# Substitutions in an antibody Fv directed at a HicA family toxin

The target was a type II toxin-antitoxin system HicA family toxin from Acidobacteriota.

Target sequence: MSLTEKQKRLLRTIVAEPAMADAKFGELQRLLTALGAKSIRGESGQMAFALPDGVLLALSWPNSQDAVRGYQLASLSQALRRAGLAEK

Starting Fv, with VH and VL each numbered sequentially: VH: QVQLVQSGAEVKKPGSSVKVSCKASGGSFSDEAISWVRQAPGQGLEWMGGIIPGFGRANYAQKFQGRVTITADESTSTAYMELSSLRSEDTAVYYCARGQLDLSDPDIIRLDAFDIWGQGTTVTVSS VL: QSALTQPASVSASPGQSITISCTGTSSNIGRYNSVSWYQQHPGKAPKLLIFDVSKRASGVSHRFSGSKSGNTASLTISGLQAEDEADYYCASSAGIDQLVFGTGTKVTVL

The two are predicted to dock like this:
């Protein structure tokens, strides 16, 4: 697993303080891919992810440049913890 | 447009296995759920399980855990259902069906509806 | 796990309206709008009529409508026609591993 320093900081922020994270959807998608997630596209700018340990989550975005909403980051923080990815 | 074409009818002996194929044409195979639904003669519809090919993971109804294996091959856009240890009670028509996913709740991924159905594959289990 | 409960049969004369009930629980129909309805003529695959409780699938007649109240979803067929004689199934989902069909209703046009 090869995270950049920016990705490591983003991961730590999402896990510890999701309300303080500031990330565009494209950045989150790249982070999740680097963590080994598989993804599928839904309708209307939705995407679902399967984390390596089988934890599932869905995120919505209108485009890759939009900031992700805080409630989605809280769900992502919980998913990362359940998948055992919080220590990365 | 989108079509699901299943393999032909099978006649099987008790204790054997059957593997039914479901080839998708059109659509985005990897991003959609393919489910297997069976119907015994004169009976209702019964969901057996499904797969989201992009995730590469199958989900099974509890009744079928341990006897059914559902797989997908993204390179051929084909899903498979294999049912083992066949009994006469497994005589049924087996359908594959495409379901769109409901992703509106970030905590739960749900199947929305089955909008495209295969033609069905009759499996007859008799001695 | 348990199938959604539907009446075994419903019959009416041409031109009348019928309603088919589909009763689940507060964990599925009562909580989520992932409710769909299917029509099946003898020897044919099911055909989607209604999804998301009340939305008609493409090409489906406005004579078909869906609703829910509490733990019960309903399919209404107005202006009943001979070709509506078929079996009807509801389905509900609470997750990708928690999909269940109803017991089915045979509709007879008298």
């Amino acid at each position: 697993m090869s995270l950049t320093e920016k990705q490591k900081r983003l991961l730590r922020t999402i896990v510890a303080e999701p309300a303080m994270a500031d990330a565009k959807f494209g950045e989150l998608q790249r982070l999740l891919t680097a963590l080994g997630a598989k993804s599928i596209r839904g309708e209307s700018g939705q995407m679902a992810f399967a984390l390596p340990d089988g934890v599932l989550l869905a995120l919505s975005w209108p485009n890759s440049q939009d900031a992700v909403r805080g409630y989605q980051l809280a769900s992502l923080s919980q998913a990362l913890r359940r998948a055992g990815l919080a220590e990365k | 447009q989108v079509q699901l074409v299943q393999s032909g009818a099978e006649v099987k002996k008790p204790g054997s296995s059957v593997k039914v194929s479901c080839k998708a044409s059109g659509g985005s195979f990897s991003d959609e759920a393919i489910s297997w639904v069976r119907q015994a003669p004169g009976q209702g519809l019964e969901w057996m399980g499904g797969i989201i090919p992009g995730f590469g993971r199958a989900n099974y109804a509890q009744k079928f855990q341990g006897r059914v294996t559902i797989t997908a091959d993204e390179s051929t856009s084909t899903a498979y259902m294999e049912l083992s240890s066949l009994r006469s009670e497994d005589t049924a028509v087996y359908y594959c069906a495409r379901g769109q996913l409901d992703l509106s709740d970030p905590d739960i991924i749900r199947l929305d509806a089955f909008d495209i159905w295969g033609q069905g594959t009759t499996v007859t289990v008799s001695s | 796990q348990s199938a959604l409960t539907q009446p075994a049969s419903v019959s009416a004369s041409p031109g009348q309206s019928i309603t088919i009930s589909c009763t689940g629980t507060s964990s599925n129909i009562g909580r989520y709008n992932s409710v769909s309805w299917y029509q099946q003529h003898p020897g044919k695959a099911p055909k989607l009529l209604i999804f998301d409780v009340s939305k008609r699938a493409s090409g489906v007649s406005h004579r078909f409508s869906g609703s829910k109240s509490g733990n019960t979803a309903s399919l209404t067929i107005s202006g009943l026609q001979a070709e509506d004689e078929a079996d009807y199934y509801c389905a509900s989902s609470a997750g990708i591993d928690q999909l269940v069909f109803g017991t089915g209703t045979k509709v007879t046009v008298l």

All structures, and all judgments of whether a substitution strengthened, weakened or preserved binding, came from computation rather than measurement.

Mutant 1. Upon the substitutions VH Phe55Leu and VL Ile96Thr, the complex was predicted to form less readily than with the starting design, the first reference. VH Phe55, in CDR-H2, had lain across the target's strands, against Lys38, Ser39, Ile40, Ala48, Phe49, Ala50 and Leu56. The smaller leucine kept the middle of this patch but lost Lys38 and Leu56. In CDR-L3, VL Ile96 had also packed on target Leu56, which the shorter, more polar threonine only grazed. Elsewhere, VH Asp31 lost its hold on target Ile40 and Arg41. Reduced cover of the hydrophobic Leu56 may have contributed, but the cost could not be divided between the substitutions, and neither was kept.

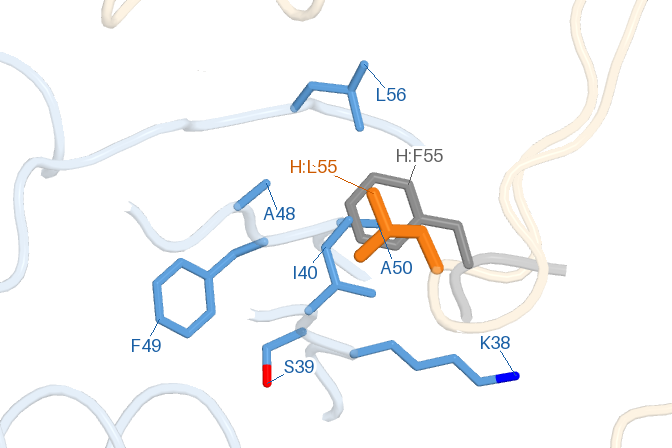
VH Phe55Leu beside target Lys38 to Ile40, Ala48 to Ala50 and Leu56, with the old side chain gray, the new one orange and target residues blue. These views use one predicted model apiece and draw its polar contacts as dashes; only those that persist from model to model count as bonds in the text.

Mutant 2. With VH Phe55Leu and VH Arg57Tyr, the modelled complex seemed more tightly bound. Leucine again gave up target Leu56, but this time held the rest of the phenylalanine's patch, including Lys38. Further along CDR-H2, VH Arg57 had packed only on target Gly54, whereas tyrosine reached both Gly54 and Leu56. A flat ring can lie close against a glycine and offer a broad nonpolar face to a leucine, so the tyrosine plausibly took over the contact that VH position 55 had surrendered. The gain belonged to the pair, and this mutant became the reference.

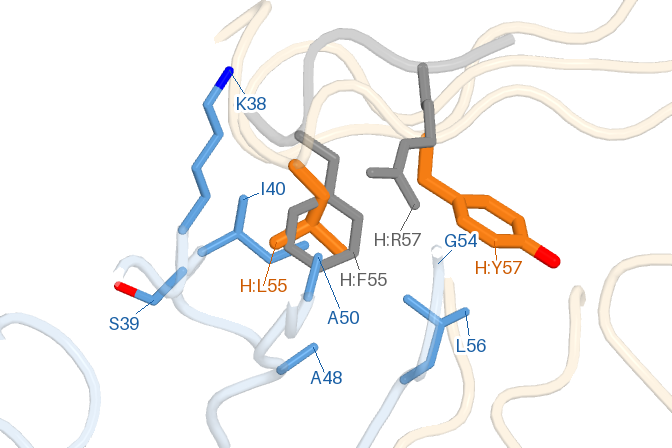
VH Phe55Leu and VH Arg57Tyr with target Lys38, Ile40, Ala48, Ala50, Gly54 and Leu56.

Mutant 3. Two changes were made to the reference, VH Gly56Ser and VL Ile96Thr, and the predicted outcome was a steep decline in binding. Serine packed on target Lys38 and hydrogen-bonded to it, where glycine had scarcely made contact, while VL Thr96 lost the isoleucine's light touch on target Leu56. Larger changes appeared elsewhere. VH Leu103 gained a backbone hydrogen bond to target Gln46, but VH Asp31 and VH Ile52 both left target Ile40, and VH Pro106 lost its backbone hydrogen bond to target Ala58. These losses apparently outweighed the new bonds, and the pair was discarded.

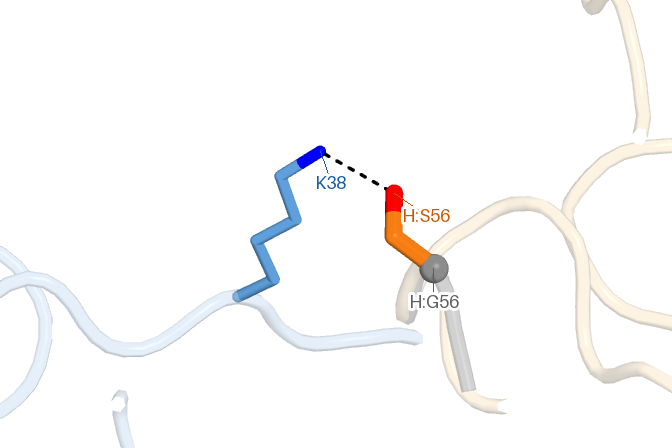
VH Gly56Ser next to target Lys38.

Mutant 4. Binding after VH Pro106Val was computed to be worse than that of the reference. This CDR-H3 proline had done two jobs, forming a backbone hydrogen bond with Ala58 on a target strand and packing against Tyr71 and Ser75 on a target helix. Valine preserved the bond but lost both helix contacts, and VH Ile52 slipped off target Ile40. Because the substitution stood alone, it showed that the backbone bond was not all this position supplied. The proline ring probably both fitted against the helix and stiffened the loop, and it was retained.

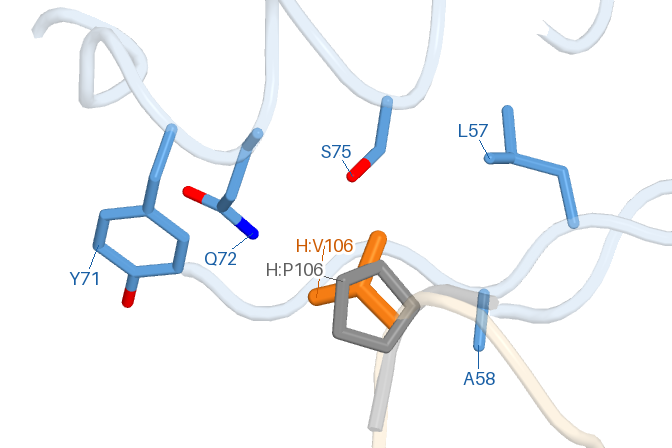
VH Pro106Val among target Leu57, Ala58, Tyr71, Gln72 and Ser75.

Mutant 5. The VH Tyr57Asn mutant bound the target worse, according to the prediction. Tyrosine had packed on target Gly54 and Leu56, and asparagine merely brushed them. No other contact was lost, so the decline could reasonably be traced to this site. A short polar amide evidently made a poor replacement for a large ring on a surface with no polar side chain to pair with. Tyrosine stayed.

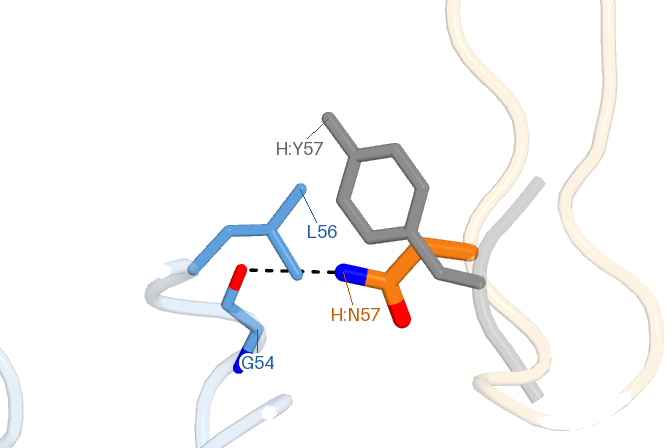
VH Tyr57Asn opposite target Gly54 and Leu56.

Mutant 6. The next pair, VH Tyr57Leu and VH Leu101Val, was predicted to hurt binding severely. VH Leu57 held target Leu56 but not Gly54, and in CDR-H3 the new valine packed on target Ile40, which VH Leu101 had hardly reached. The Fv also shifted on the target, so that VH Leu55 lost target Lys38 and Ala48, and VH Pro106 lost its bond to target Ala58. Both substitutions were hydrophobic, yet they did not preserve the fit, which suggested that shape mattered too. Either might have caused the shift, and neither was carried forward.

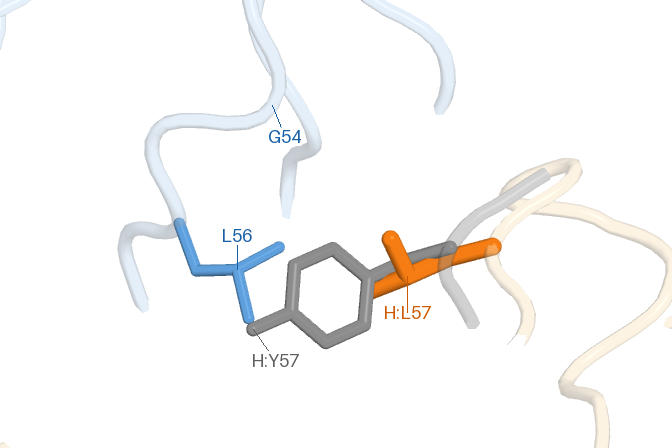
VH Tyr57Leu alongside target Gly54 and Leu56.

Mutant 7. Upon introduction of VH Tyr57Pro and VH Asp107Trp, the complex was expected to form less readily. The Fv adopted a different pose, in which VH Pro57 lay loosely near target Ile40 and Arg41, away from the tyrosine's former site. In CDR-H3, VH Asp107 had hydrogen-bonded to target Ser75. Tryptophan instead packed on target Ala58 and Leu59 and made a backbone hydrogen bond to Ala58. These contacts belonged to another binding arrangement and so said little about how tryptophan would suit the original one. The reference was unchanged.

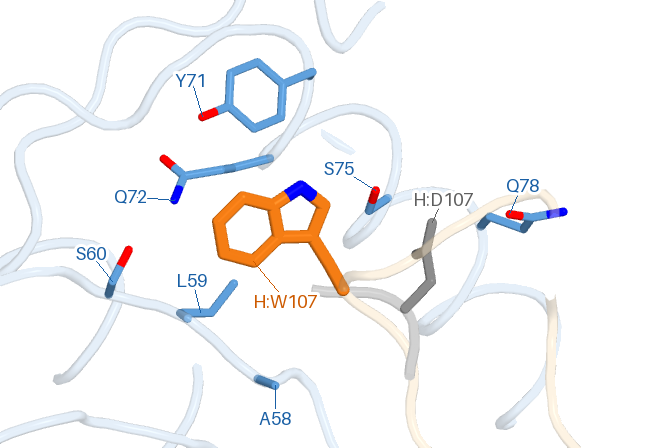
VH Asp107Trp with target Ala58, Leu59, Ser60, Tyr71 and Ser75.

Mutant 8. With VH Asp31Thr and VH Tyr57Phe, the predicted complex seemed far more loosely bound. Threonine, in CDR-H1, packed on target Ile40 as aspartate had. Phenylalanine, which differs from tyrosine only by a hydroxyl, kept target Leu56 but lost Gly54. In addition, VH Ile52 left target Ile40, and VH Pro106 lost both its bond to target Ala58 and its packing on Ser75. The small local changes did not readily explain so wide a disturbance, and the second substitution prevented assigning it to the missing hydroxyl. Both were dropped.

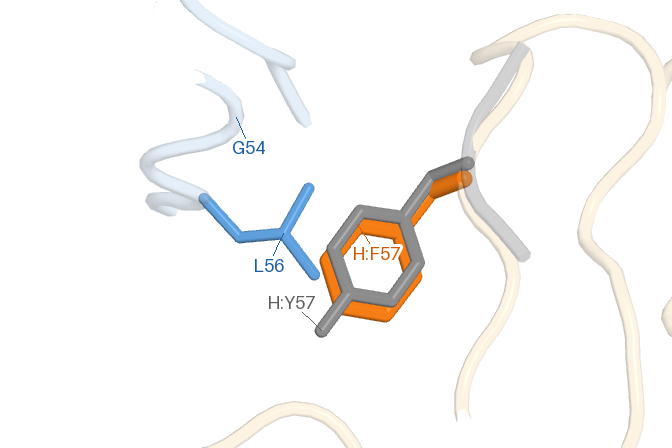
VH Tyr57Phe near target Gly54 and Leu56.

Mutant 9. Adjacent CDR-H2 residues were changed by VH Gly56Ile and VH Tyr57Leu, and the computed result was a large decline. The mutant could not be placed reliably on the target, so its contacts were unknown. In the reference, the glycine sat at the edge of target Lys38 and the tyrosine covered target Gly54 and Leu56. A bulky, β-branched isoleucine might have strained a loop shaped around glycine, but leucine at VH position 57 had already featured in one poor mutant. The pair was not retained.

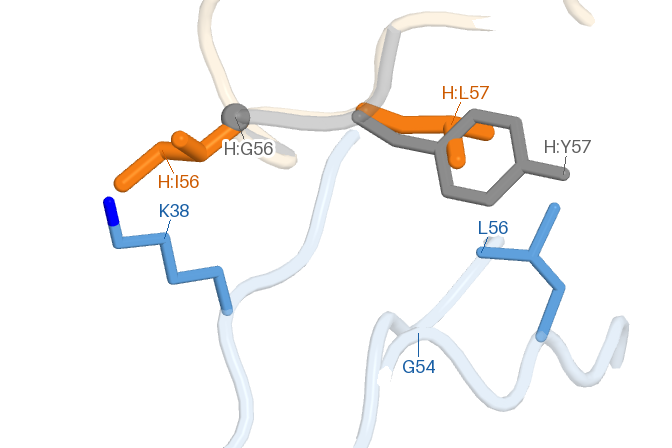
VH Gly56Ile and VH Tyr57Leu, laid onto the reference pose, with target Lys38, Gly54 and Leu56.

Mutant 10. Binding after VH Leu55Ile and VH Asp105Ser was predicted to be far worse than that of the reference, and again no dependable pose emerged. VH Leu55 had covered the target patch running from Lys38 to Ile40 and from Ala48 to Ala50, while VH Asp105, in CDR-H3, had only skimmed target Ala58. Isoleucine branches closer to the backbone than leucine and might have fitted this central patch badly. Removing the aspartate could also have altered CDR-H3, however, and both original residues were kept.

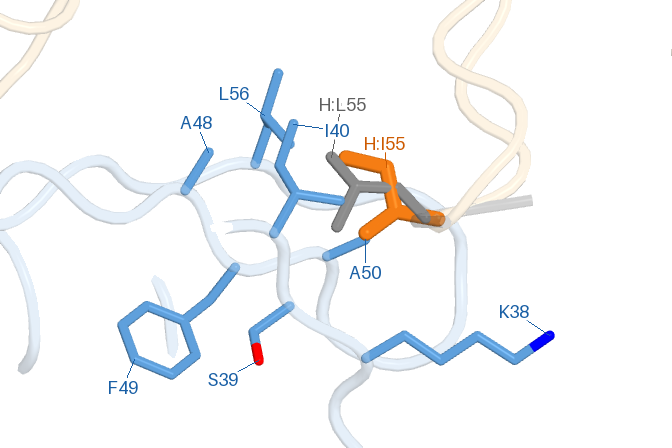
VH Leu55Ile with target Lys38 to Ile40, Ala48 to Ala50 and Leu56.

Mutant 11. The VH Ile52Asn mutant was modelled as binding the target much worse. Isoleucine at this CDR-H2 position had packed on target Ile40, one branched hydrocarbon against another. With asparagine the Fv took up a different pose, and the new side chain met target Leu56 instead. That a single substitution had this effect suggested that the isoleucine helped to fix the orientation of the Fv, through its contact or by supporting its loop. It remained in place.

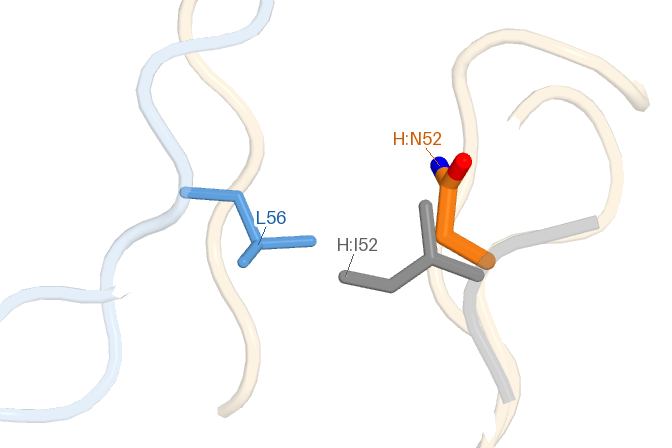
VH Ile52Asn with target Leu56, the reference binder being laid onto the mutant's pose.

Mutant 12. VH Tyr57Asn was next combined with VH Leu103Phe, and together they greatly weakened predicted binding. VH Leu103, in CDR-H3, had packed on target Gln46, Met47, Ala48 and Ala58. Phenylalanine kept the first three, added Ile40 and Gly42 and made a backbone hydrogen bond to Gln46, but left Ala58. VH Pro106 likewise lost target Ala58 and Ser75, while VH Asn57 held only target Leu56. The larger ring may have drawn CDR-H3 away from its anchorage, although the asparagine was already unfavorable alone. The pair was set aside.

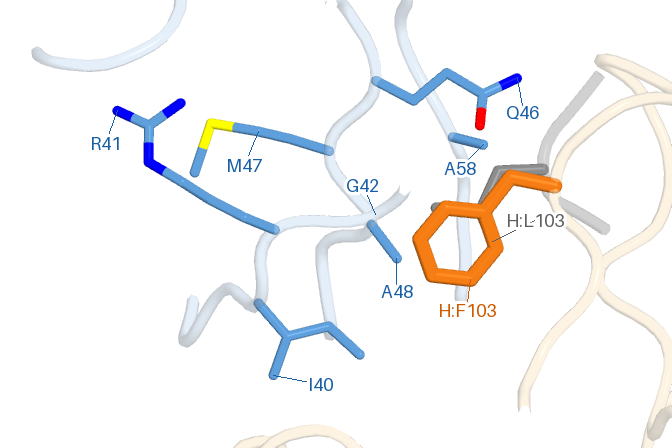
VH Leu103Phe among target Ile40, Gly42, Gln46, Met47, Ala48 and Ala58.

Mutant 13. The substitutions VH Gly56Ser and VH Asp112Gln were made, and the predicted outcome was an improvement. As in mutant 3, serine packed on target Lys38 and hydrogen-bonded to it, a natural role for a small hydroxyl side chain beside a lysine. This time no contacts were lost elsewhere. VH position 112, in CDR-H3, had no lasting contact with the target as either aspartate or glutamine, so any effect of removing its charge was presumably indirect. The contrast with mutant 3 cast suspicion on VL Ile96Thr, though serine was never tested alone. Both substitutions entered the new reference.

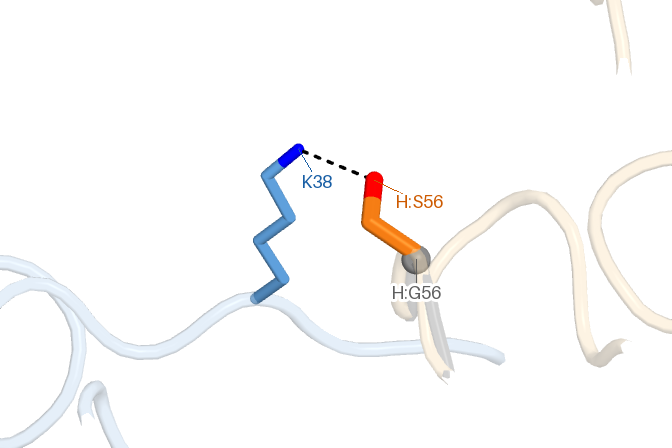
VH Gly56Ser facing target Lys38.

Mutant 14. Binding after VH Gln100Leu was computed to be better than that of the reference. Neither glutamine nor leucine at this CDR-H3 position touched the target consistently, so the contacts did not explain the gain. Leucine may have improved packing within the Fv and steadied the loop, but this was conjecture. The mutant became the reference.

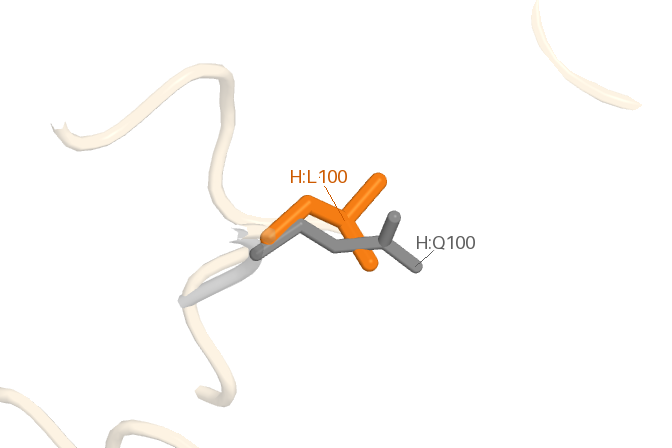
VH Gln100Leu, with no target residue close enough to be drawn.

Mutant 15. The mutant carrying VH Asp31Val and VH Leu55Phe was expected to bind far worse, and its position on the target could not be established. VH Asp31 had packed on target Ile40 and hydrogen-bonded to the backbone of Arg41, a bond that a valine side chain cannot make. Phenylalanine had occupied the strand patch in the starting design, but it now had different neighbors in CDR-H2 and might have been crowded. The two explanations could not be separated, and the reference stood.

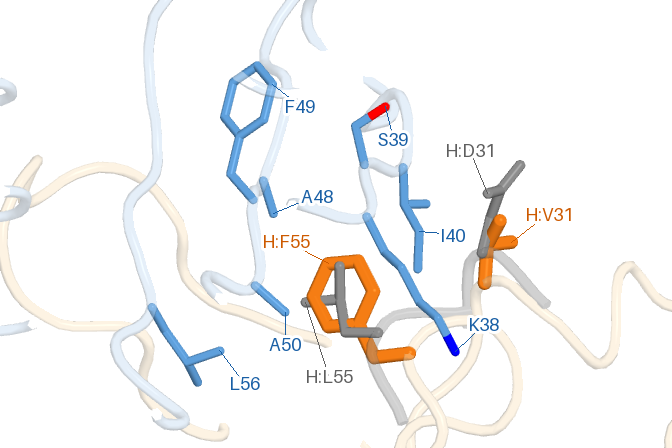
VH Asp31Val and VH Leu55Phe with target Lys38 to Ile40, Ala48 to Ala50 and Leu56.

Mutant 16. Together, VH Asp31Pro and VH Tyr57Lys were predicted to impair binding heavily, with no trustworthy pose resulting. Proline removed the carboxylate available to the target's Arg41 backbone and would have constrained CDR-H1. Lysine put a flexible, charged chain where a ring had covered target Gly54 and Leu56. Either could have been damaging, and neither was adopted.

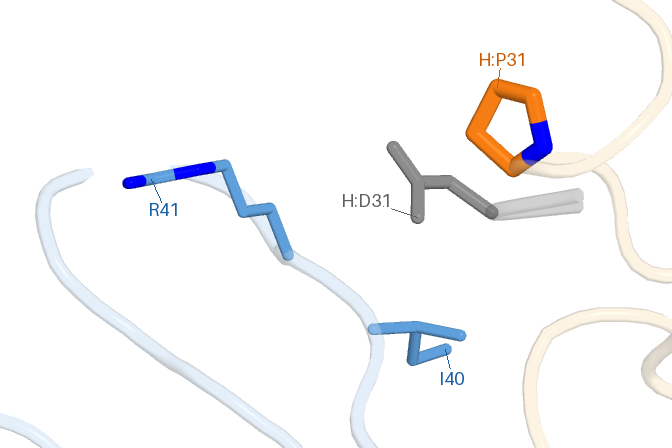
VH Asp31Pro, laid onto the reference pose, beside target Ile40 and Arg41.

The best design overall was mutant 14, which carried VH Phe55Leu, Gly56Ser, Arg57Tyr, Gln100Leu and Asp112Gln with VL unchanged. It was predicted to bind far better than the starting Fv, through a confidently modelled interface.

Final sequence: VH: QVQLVQSGAEVKKPGSSVKVSCKASGGSFSDEAISWVRQAPGQGLEWMGGIIPGLSYANYAQKFQGRVTITADESTSTAYMELSSLRSEDTAVYYCARGLLDLSDPDIIRLQAFDIWGQGTTVTVSS VL: QSALTQPASVSASPGQSITISCTGTSSNIGRYNSVSWYQQHPGKAPKLLIFDVSKRASGVSHRFSGSKSGNTASLTISGLQAEDEADYYCASSAGIDQLVFGTGTKVTVL

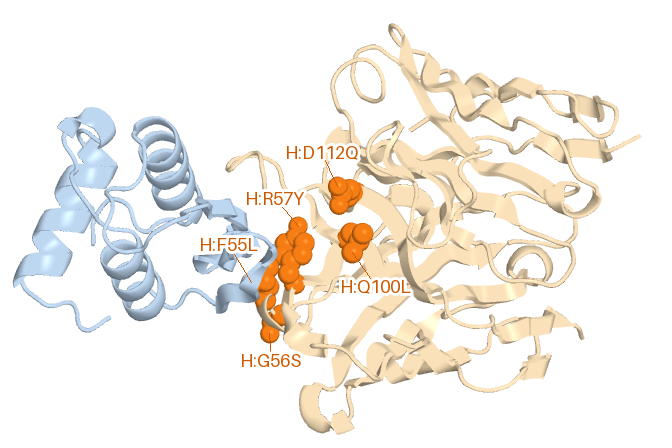
The whole final complex, with the target pale blue, the binder pale orange and the side chains that differ from the start as orange spheres.

The predictions favored a binder that covered the target's strands with well-fitted, largely nonpolar side chains. In CDR-H2, this meant VH Ile52 against target Ile40, VH Leu55 on the patch around target Ala48 to Ala50, and VH Tyr57 across target Gly54 and Leu56. In CDR-H3, it meant VH Leu103 between target Gln46 and Ala58, VH Ile109 on target Leu56, and VH Pro106 joining the Ala58 backbone to the helix at Tyr71 and Ser75. Small polar side chains supplied hydrogen bonds around this core: VH Asp31 to the target's Arg41 backbone, VH Ser56 to target Lys38 and VH Asp107 to target Ser75. Away from the target, VH Leu100 was preferred to glutamine, and VH Gln112 was supported only in company with the serine.

The clearest changes to avoid were asparagine at VH position 52 or 57 and valine in place of VH Pro106, each unfavorable alone. Every mutant that replaced VH Tyr57, VH Asp31 or VL Ile96 also fared worse, although the last two were only changed in pairs. New contacts did not compensate when the Fv moved from its pose or the bond between VH Pro106 and target Ala58 was lost, so the predictions favored additions that left these intact.